Shaping a minibinder against a DUF4364 protein

The surface this binder covers, on a DUF4364 domain-containing protein from Acetoanaerobium, is built mostly from helices and a short loop, with nonpolar and aromatic side chains lying among charged ones. The 68-residue binder meets it chiefly through its first two helices. All structures and outcomes here are computed by a model, and none has been measured in a laboratory.

Target sequence: MFEKSSEELALNKLYILYILNKMQLPLTNGQITNIFIENDLLDYFSLQEYLYQLKEAELVNLTNKNNLDYYSISEKGKIALNYFTNRIDSDKKESLDIFVHKNKENIIRDREVKAEFKKLADGQFDVKLEIIDNNRPYISISLNVPTNKTANIIAENWKNNASNLYSSIIETLIKKP

Starting binder: DPDYRERVLELLIEFMERMQSGDDGVSAEEQELIFEAFILYLNLDDPQGEQKVIRIINRIERIRRRRQ

Computed backbone of the complex, before any changes:
Amino acid sequence: MFEKSSEELALNKLYILYILNKMQLPLTNGQITNIFIENDLLDYFSLQEYLYQLKEAELVNLTNKNNLDYYSISEKGKIALNYFTNRIDSDKKESLDIFVHKNKENIIRDREVKAEFKKLADGQFDVKLEIIDNNRPYISISLNVPTNKTANIIAENWKNNASNLYSSIIETLIKKP
Amino acid sequence: DPDYRERVLELLIEFMERMQSGDDGVSAEEQELIFEAFILYLNLDDPQGEQKVIRIINRIERIRRRRQ
Repeated sequence: MFEKSSEELALNKLYILYILNKMQLPLTNGQITNIFIENDLLDYFSLQEYLYQLKEAELVNLTNKNNLDYYSISEKGKIALNYFTNRIDSDKKESLDIFVHKNKENIIRDREVKAEFKKLADGQFDVKLEIIDNNRPYISISLNVPTNKTANIIAENWKNNASNLYSSIIETLIKKP
Repeated sequence: DPDYRERVLELLIEFMERMQSGDDGVSAEEQELIFEAFILYLNLDDPQGEQKVIRIINRIERIRRRRQ
């Protein structure tokens, strides 16, 4: 193992921020570790050191839910990533995107995705969509739609694509008008 | 007595706002200096971090005076 320059260490931390930003779901240490170790991105010790430093620098939030620590990018982390994103080679971004797509499906499979609907007295339908982790919803949506067909399409699409839909909703809501 | 981390964050936010405004972009020299400040910000254990950040701020101010 070779010692890395201060610039290479900073780039490795930017890779962590990049992955956290693209995932758009809070991740446990184990989930982050799987992404980085299985893809030979960082060794375990370096990853833990960088996560600690990112948290102490307030670029990453650490939230405890049901005795599990979850990592997410902070608003300060998004500012830093946006400013320095051009320091990440396009080939590297492409590689990181592949790892995000590969692992996002697995992480959603480990979480409970709920989609259900029922007919209301007025003939319309109430559709409820959720992603739940450790008995806590990350997102809960209620929709009123006019037909059984529309309700079923929405529920089925949620079950099959919840992580991407969640990401699209969040991206849309955080954009300034 | 502000933390040098806070000073670096203020610099990053200021430069981000200038680049987004589009009229008074940040020079290539300034971009390299702010990246150096970011590297210092990420190295929380640098005992000379505050001195290095102050030098970077002073260098940036000199660049800005030349552009006026």

The first trial, L42G in the binder's second helix, gives a poorer predicted binder. Leu42 rests against the target's Ala10 and Lys13, and its backbone hydrogen-bonds to that lysine. With glycine, the model finds no reliable bound arrangement. Losing the side chain probably costs both nonpolar contact and helix stability.

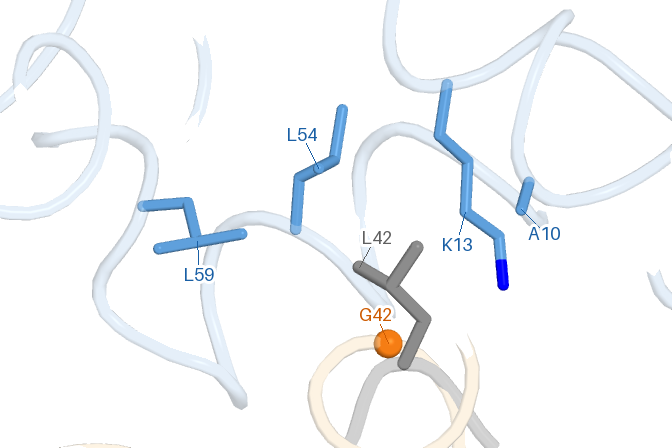
L42G laid onto the earlier pose near target Ala10 and Lys13, with the old side chain gray, the new one orange and target residues blue. Here and below, any dashes link polar atoms that lie close in one sampled model; the discussion ignores those that don't recur across predictions.

Q31I, also in the second helix, is predicted to weaken binding. Gln31 hydrogen-bonds through its backbone to target Arg87, while the isoleucine variant cannot be placed with confidence. Either residue could offer that backbone bond, so the contacts leave the loss unexplained.

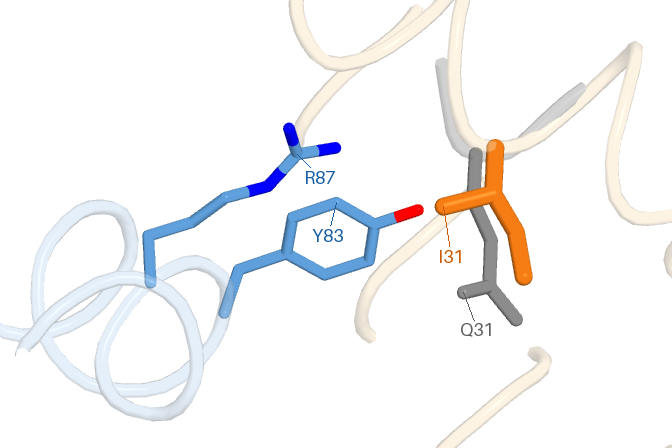
Q31I laid onto the earlier pose, with target Tyr83 and Arg87.

Y41D makes a poorer predicted binder. Tyr41, late in the second helix, lies against target Ala57 and Leu59 and hydrogen-bonds to the Ala57 backbone. Aspartate leaves the pose uncertain, perhaps because it brings negative charge to nonpolar residues flanked by the target's Glu56 and Glu58.

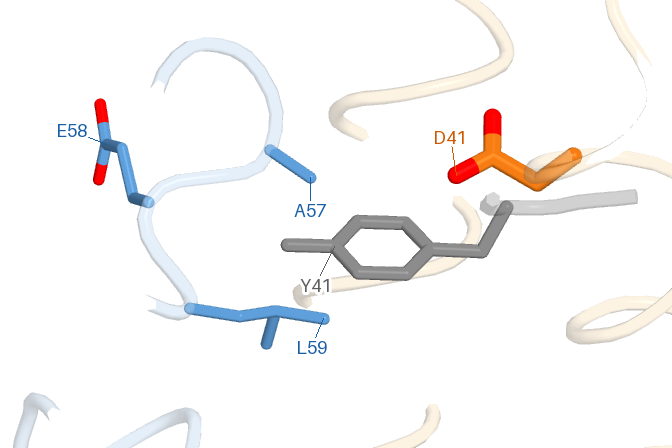
Y41D with target Ala57, Glu58 and Leu59.

With F38I, predicted binding weakens. Phe38 reaches from the middle of the second helix into a nonpolar patch formed by target Leu14, Leu59, Ala80 and Phe84. The variant has no dependable pose, suggesting that isoleucine, though hydrophobic, is too small or the wrong shape to replace the ring.

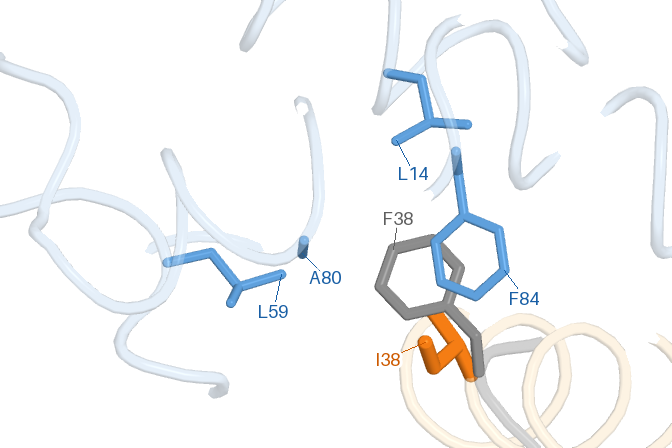
F38I with target Leu14, Leu59, Ala80 and Phe84.

L42Q is a poorer predicted binder. Leucine's contacts with target Ala10 and Lys13 give way to an uncertain placement. Glutamine supplies a side chain where glycine has none, but its polar amide may be ill suited to the alanine and the lysine's hydrocarbon stem.

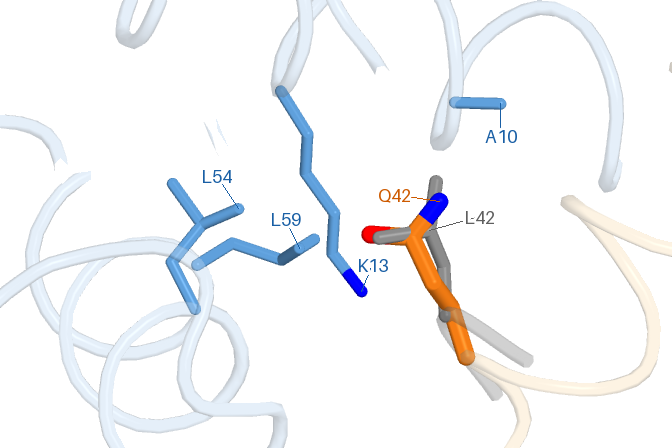
L42Q with target Ala10, Lys13, Leu54 and Leu59.

Y41V leaves predicted binding about the same, and the starting design remains the best design so far. Valine keeps none of tyrosine's contacts with target Ala57 and Leu59, but the binder's Leu9, Glu17 and Gln20 now meet target Ala57, Ile79 and Tyr83, respectively. These gains may compensate, and the earlier loss with aspartate likely reflects more than the missing ring.

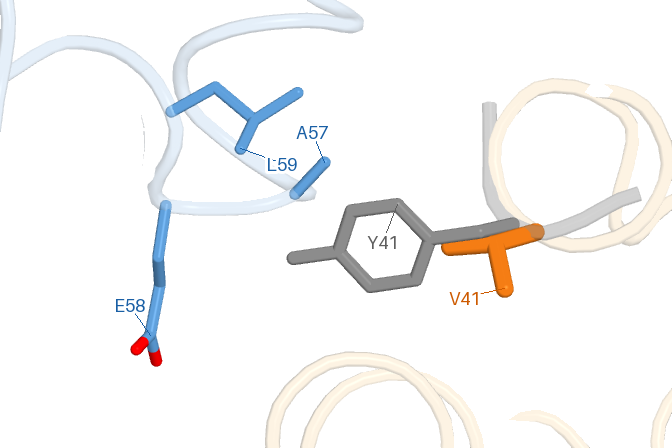
Y41V with target Ala57, Glu58 and Leu59.

Q20A, in the first helix, is predicted to strengthen binding and is carried forward. Gln20 has no consistent partner, whereas alanine sits against target Tyr83. Along the same helix, Leu9 gains contact with target Glu58, Glu10 forms a salt bridge with target Lys76, and Glu17 reaches target Ile79. A small, helix-favoring residue may let this helix settle closer.

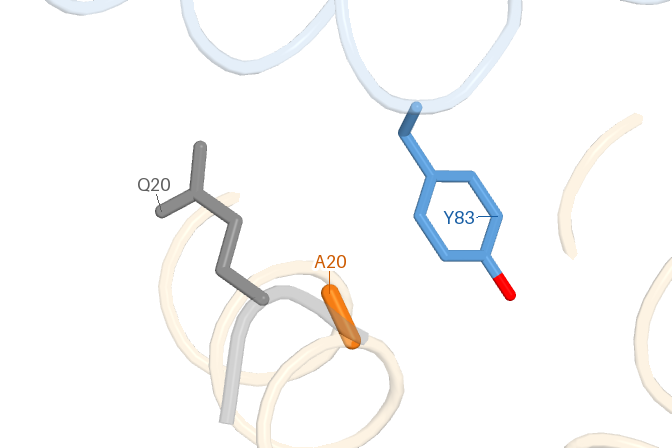
Q20A beside target Tyr83, with the old binder laid onto the new pose.

I34F, in the second helix, yields a poorer predicted binder than the Q20A design. Ile34 contacts both Tyr83 and Phe84 of the target, but phenylalanine only grazes Phe84. The binder's Leu9 also leaves target Glu58 and Lys76, despite gains by its Phe15 and Met16. The larger ring seems to shift the fit.

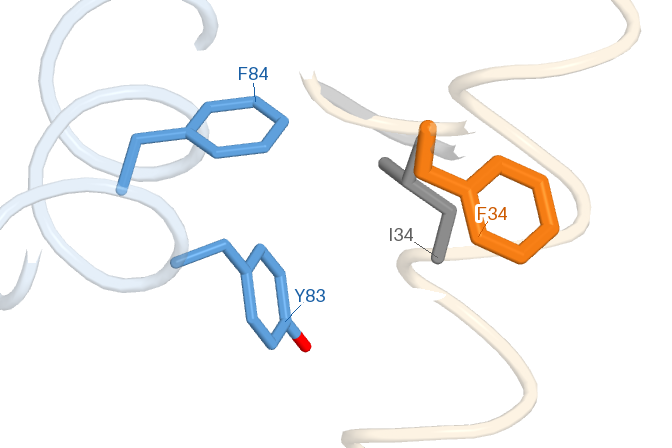
I34F with target Tyr83 and Phe84.

L42V is predicted to strengthen binding greatly, making Q20A/L42V the best design so far. Valine retains leucine's contacts with target Ala10 and Lys13, including the backbone hydrogen bond. The binder's Arg5 gains a salt bridge to target Glu56, Ile39 reaches target Ala10, and Asn43 hydrogen-bonds to the backbone of target Ser6, although Met19 leaves target Tyr83. Taken with glycine and glutamine, this suggests a site that wants a nonpolar side chain compact enough for close approach.

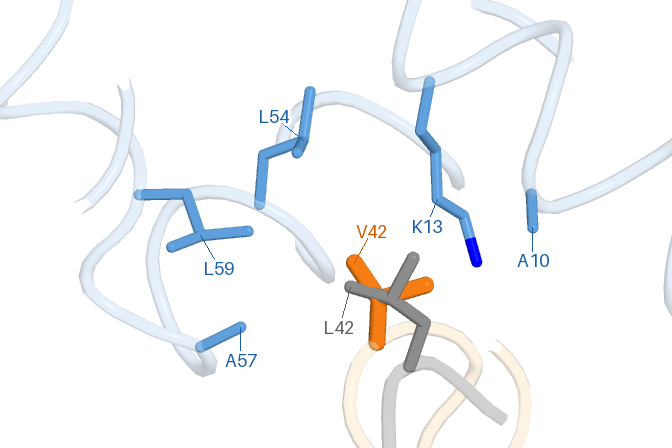
L42V with target Ala10, Lys13, Leu54, Ala57 and Leu59.

M16A gives a much poorer predicted binder than Q20A/L42V. From the first helix, Met16 spans target Ala80, Tyr83 and Phe84, while alanine merely brushes Ile79 and Tyr83. Neighboring binder residues gain contact with the aromatic pair, but the salt bridges to target Glu56 and Lys76 disappear. Methionine's reach appears to seat this helix.

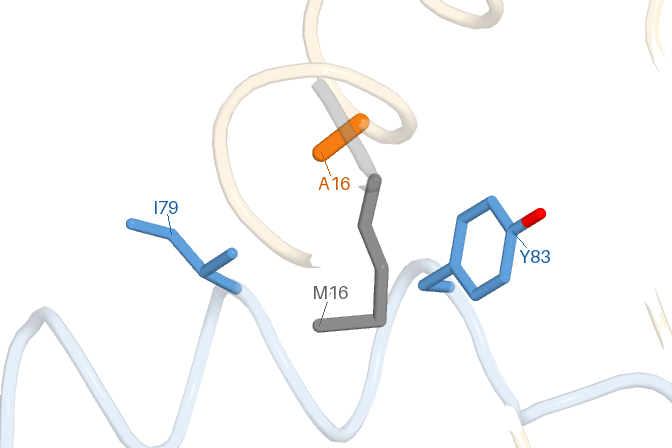
M16A near target Ile79 and Tyr83, with the old binder laid onto the new pose.

I34F, now tried on Q20A/L42V, is predicted to weaken binding sharply. Isoleucine's contact with target Tyr83 and Phe84 again shrinks to a glancing touch on Phe84, and the binder's Arg5 loses its salt bridge to target Glu56. A loss in both backgrounds suggests that a ring fits poorly here.

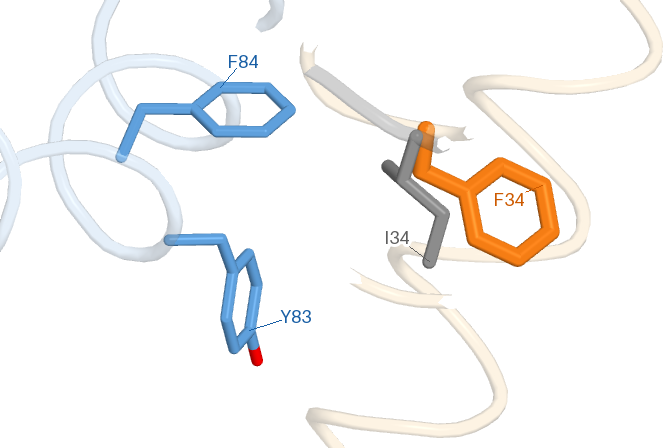
I34F in the Q20A/L42V design, with target Tyr83 and Phe84.

M16V also makes a far poorer predicted binder. Of methionine's partners on the target, valine keeps Tyr83 but loses Ala80 and Phe84. The binder's Leu12 picks up both aromatic residues, yet the salt bridges to target Glu56 and Lys76 are lost, as with alanine. Length seems to matter here, beyond hydrophobicity alone.

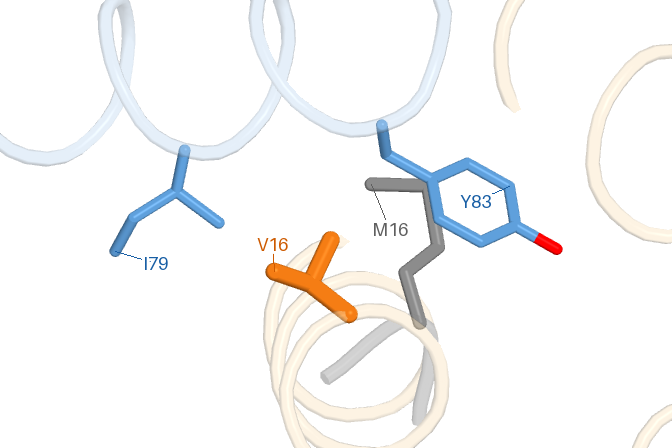
M16V near target Ile79 and Tyr83, with the old binder laid onto the new pose.

With I39F in the second helix, predicted binding weakens markedly. Ile39 lies against target Ser6, Glu7 and Ala10, and phenylalanine trades Glu7 for the target's Leu9. The binder's Val42 loses target Ala10, and its Asn43 loses the hydrogen bond to target Ser6. The new shape probably disturbs the close fit between the helices.

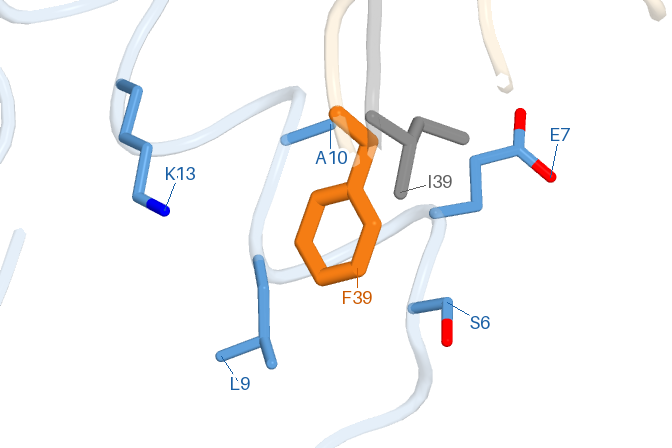
I39F with target Ser6, Glu7, Leu9, Ala10 and Lys13.

A20V is a poorer predicted binder. Valine touches target Tyr83 just as alanine does, so the contacts do not explain the difference. Since alanine also outperforms glutamine, its small size or strong helical preference may be what counts.

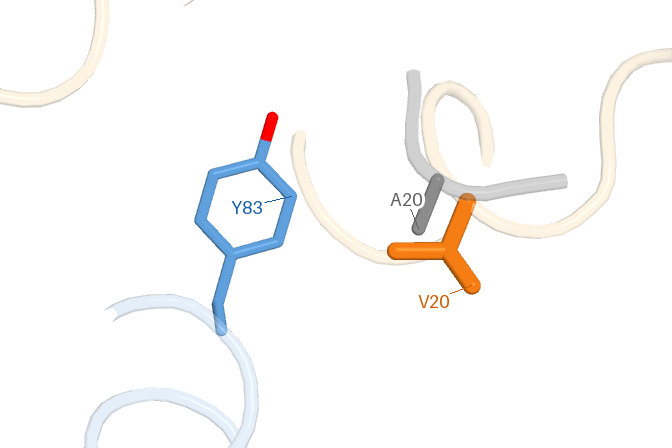
A20V beside target Tyr83.

Q31Y is predicted to weaken binding substantially. Tyrosine lies against target Tyr83, Phe84 and Arg87, but the backbone hydrogen bond that Gln31 makes to Arg87 is gone, and the binder's Leu44 leaves target Glu56. Considering isoleucine too, a flexible polar side chain may suit this position better than a bulky, more hydrophobic one.

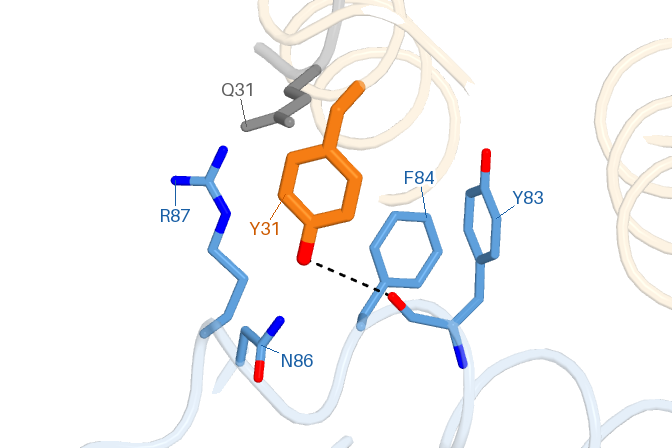
Q31Y with target Tyr83, Phe84, Asn86 and Arg87.

F35Y, in the second helix, gives a poorer predicted binder. Tyrosine preserves the contacts of Phe35 with target Glu7, Phe84 and Arg87 and adds a hydrogen bond to Glu7. The contacts alone do not account for the loss, though partly burying a hydroxyl may cost more than the bond returns.

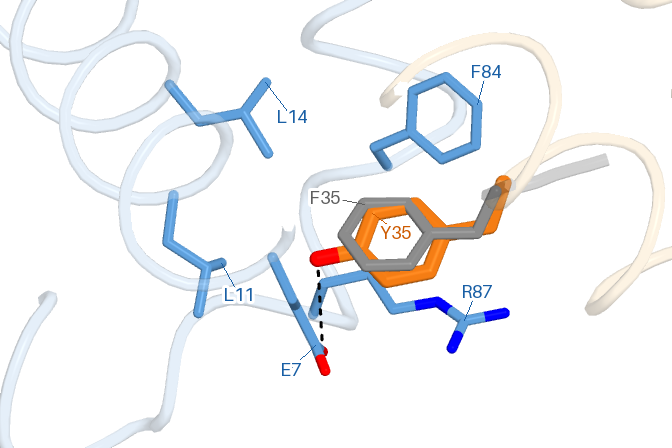
F35Y with target Glu7, Leu11, Leu14, Phe84 and Arg87.

F35E is predicted to weaken binding severely. Glutamate still touches target Phe84 and forms a salt bridge with Arg87, but gives up the ring's contact with Glu7. Meanwhile the binder's Glu32 loses its own bridge to Arg87, and its Ala20 leaves target Tyr83. As with tyrosine, a polar group seems unwelcome, and more so when it is charged and the ring is gone.

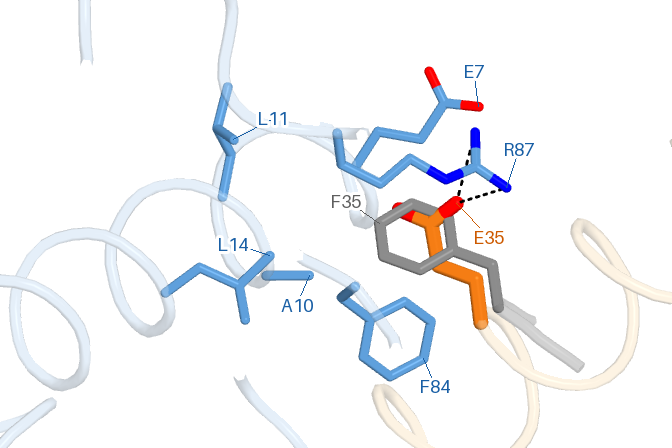
F35E with target Glu7, Ala10, Leu11, Leu14, Phe84 and Arg87.

I39L produces a much poorer predicted binder. Leucine meets the same target residues as isoleucine, Ser6, Glu7 and Ala10, so the contacts offer no explanation. Together with phenylalanine, it suggests that isoleucine's branching next to the backbone suits this surface.

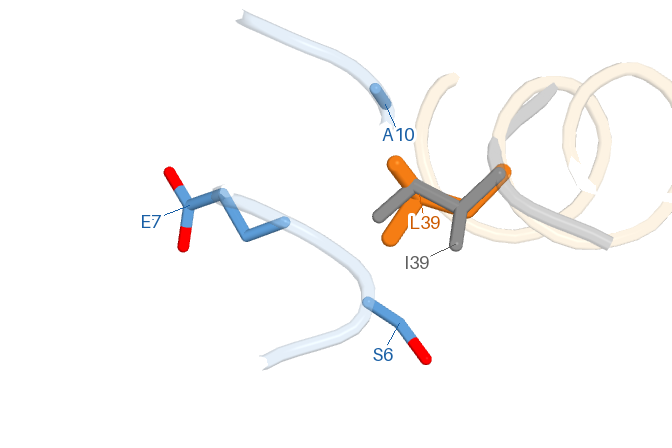
I39L with target Ser6, Glu7 and Ala10.

The best design overall is Q20A/L42V, a far better predicted binder than the start, with a confidently modelled interface.

Final binder: DPDYRERVLELLIEFMERMASGDDGVSAEEQELIFEAFILYVNLDDPQGEQKVIRIINRIERIRRRRQ

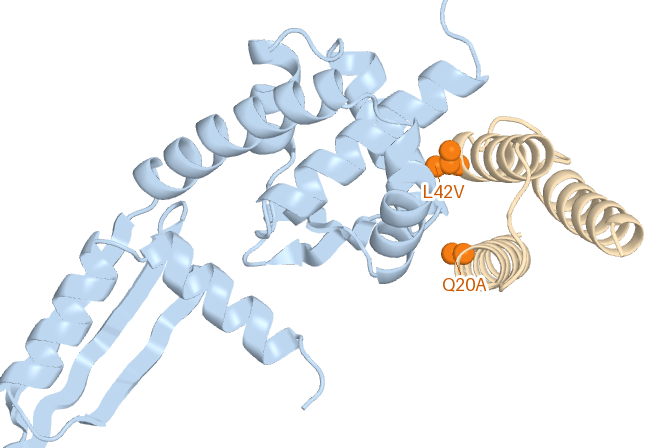
The final complex, with the target pale blue, the binder pale orange and the side chains that differ from the start shown as orange spheres.

Against this target, the predictions favor a nonpolar core with closely matched side chains. Around target Tyr83 and Phe84, they favor long, flexible Met16, branched Ile34 and small Ala20 on the binder. Phenylalanine suits binder position 38, facing target Leu14, Leu59 and Phe84, and position 35, facing target Glu7, Phe84 and Arg87. Along the target helix bearing Ser6, Ala10 and Lys13, the preferred binder residues are compact, beta-branched Ile39 and Val42.

Around this core, the binder's Gln31 is best retained, while position 41 tolerates tyrosine or valine in the starting design. Salt bridges from binder Arg5, Glu10 and Glu32 to target Glu56, Lys76 and Arg87, respectively, accompany the best design, though no edit tests those residues directly. The predictions argue against shortening binder residue 16 or 38, placing rings at 31, 34 or 39, making 35 or 42 polar, and putting aspartate at 41 or glycine at 42. Even conservative swaps, such as leucine at 39 or valine at 20, are predicted to weaken binding.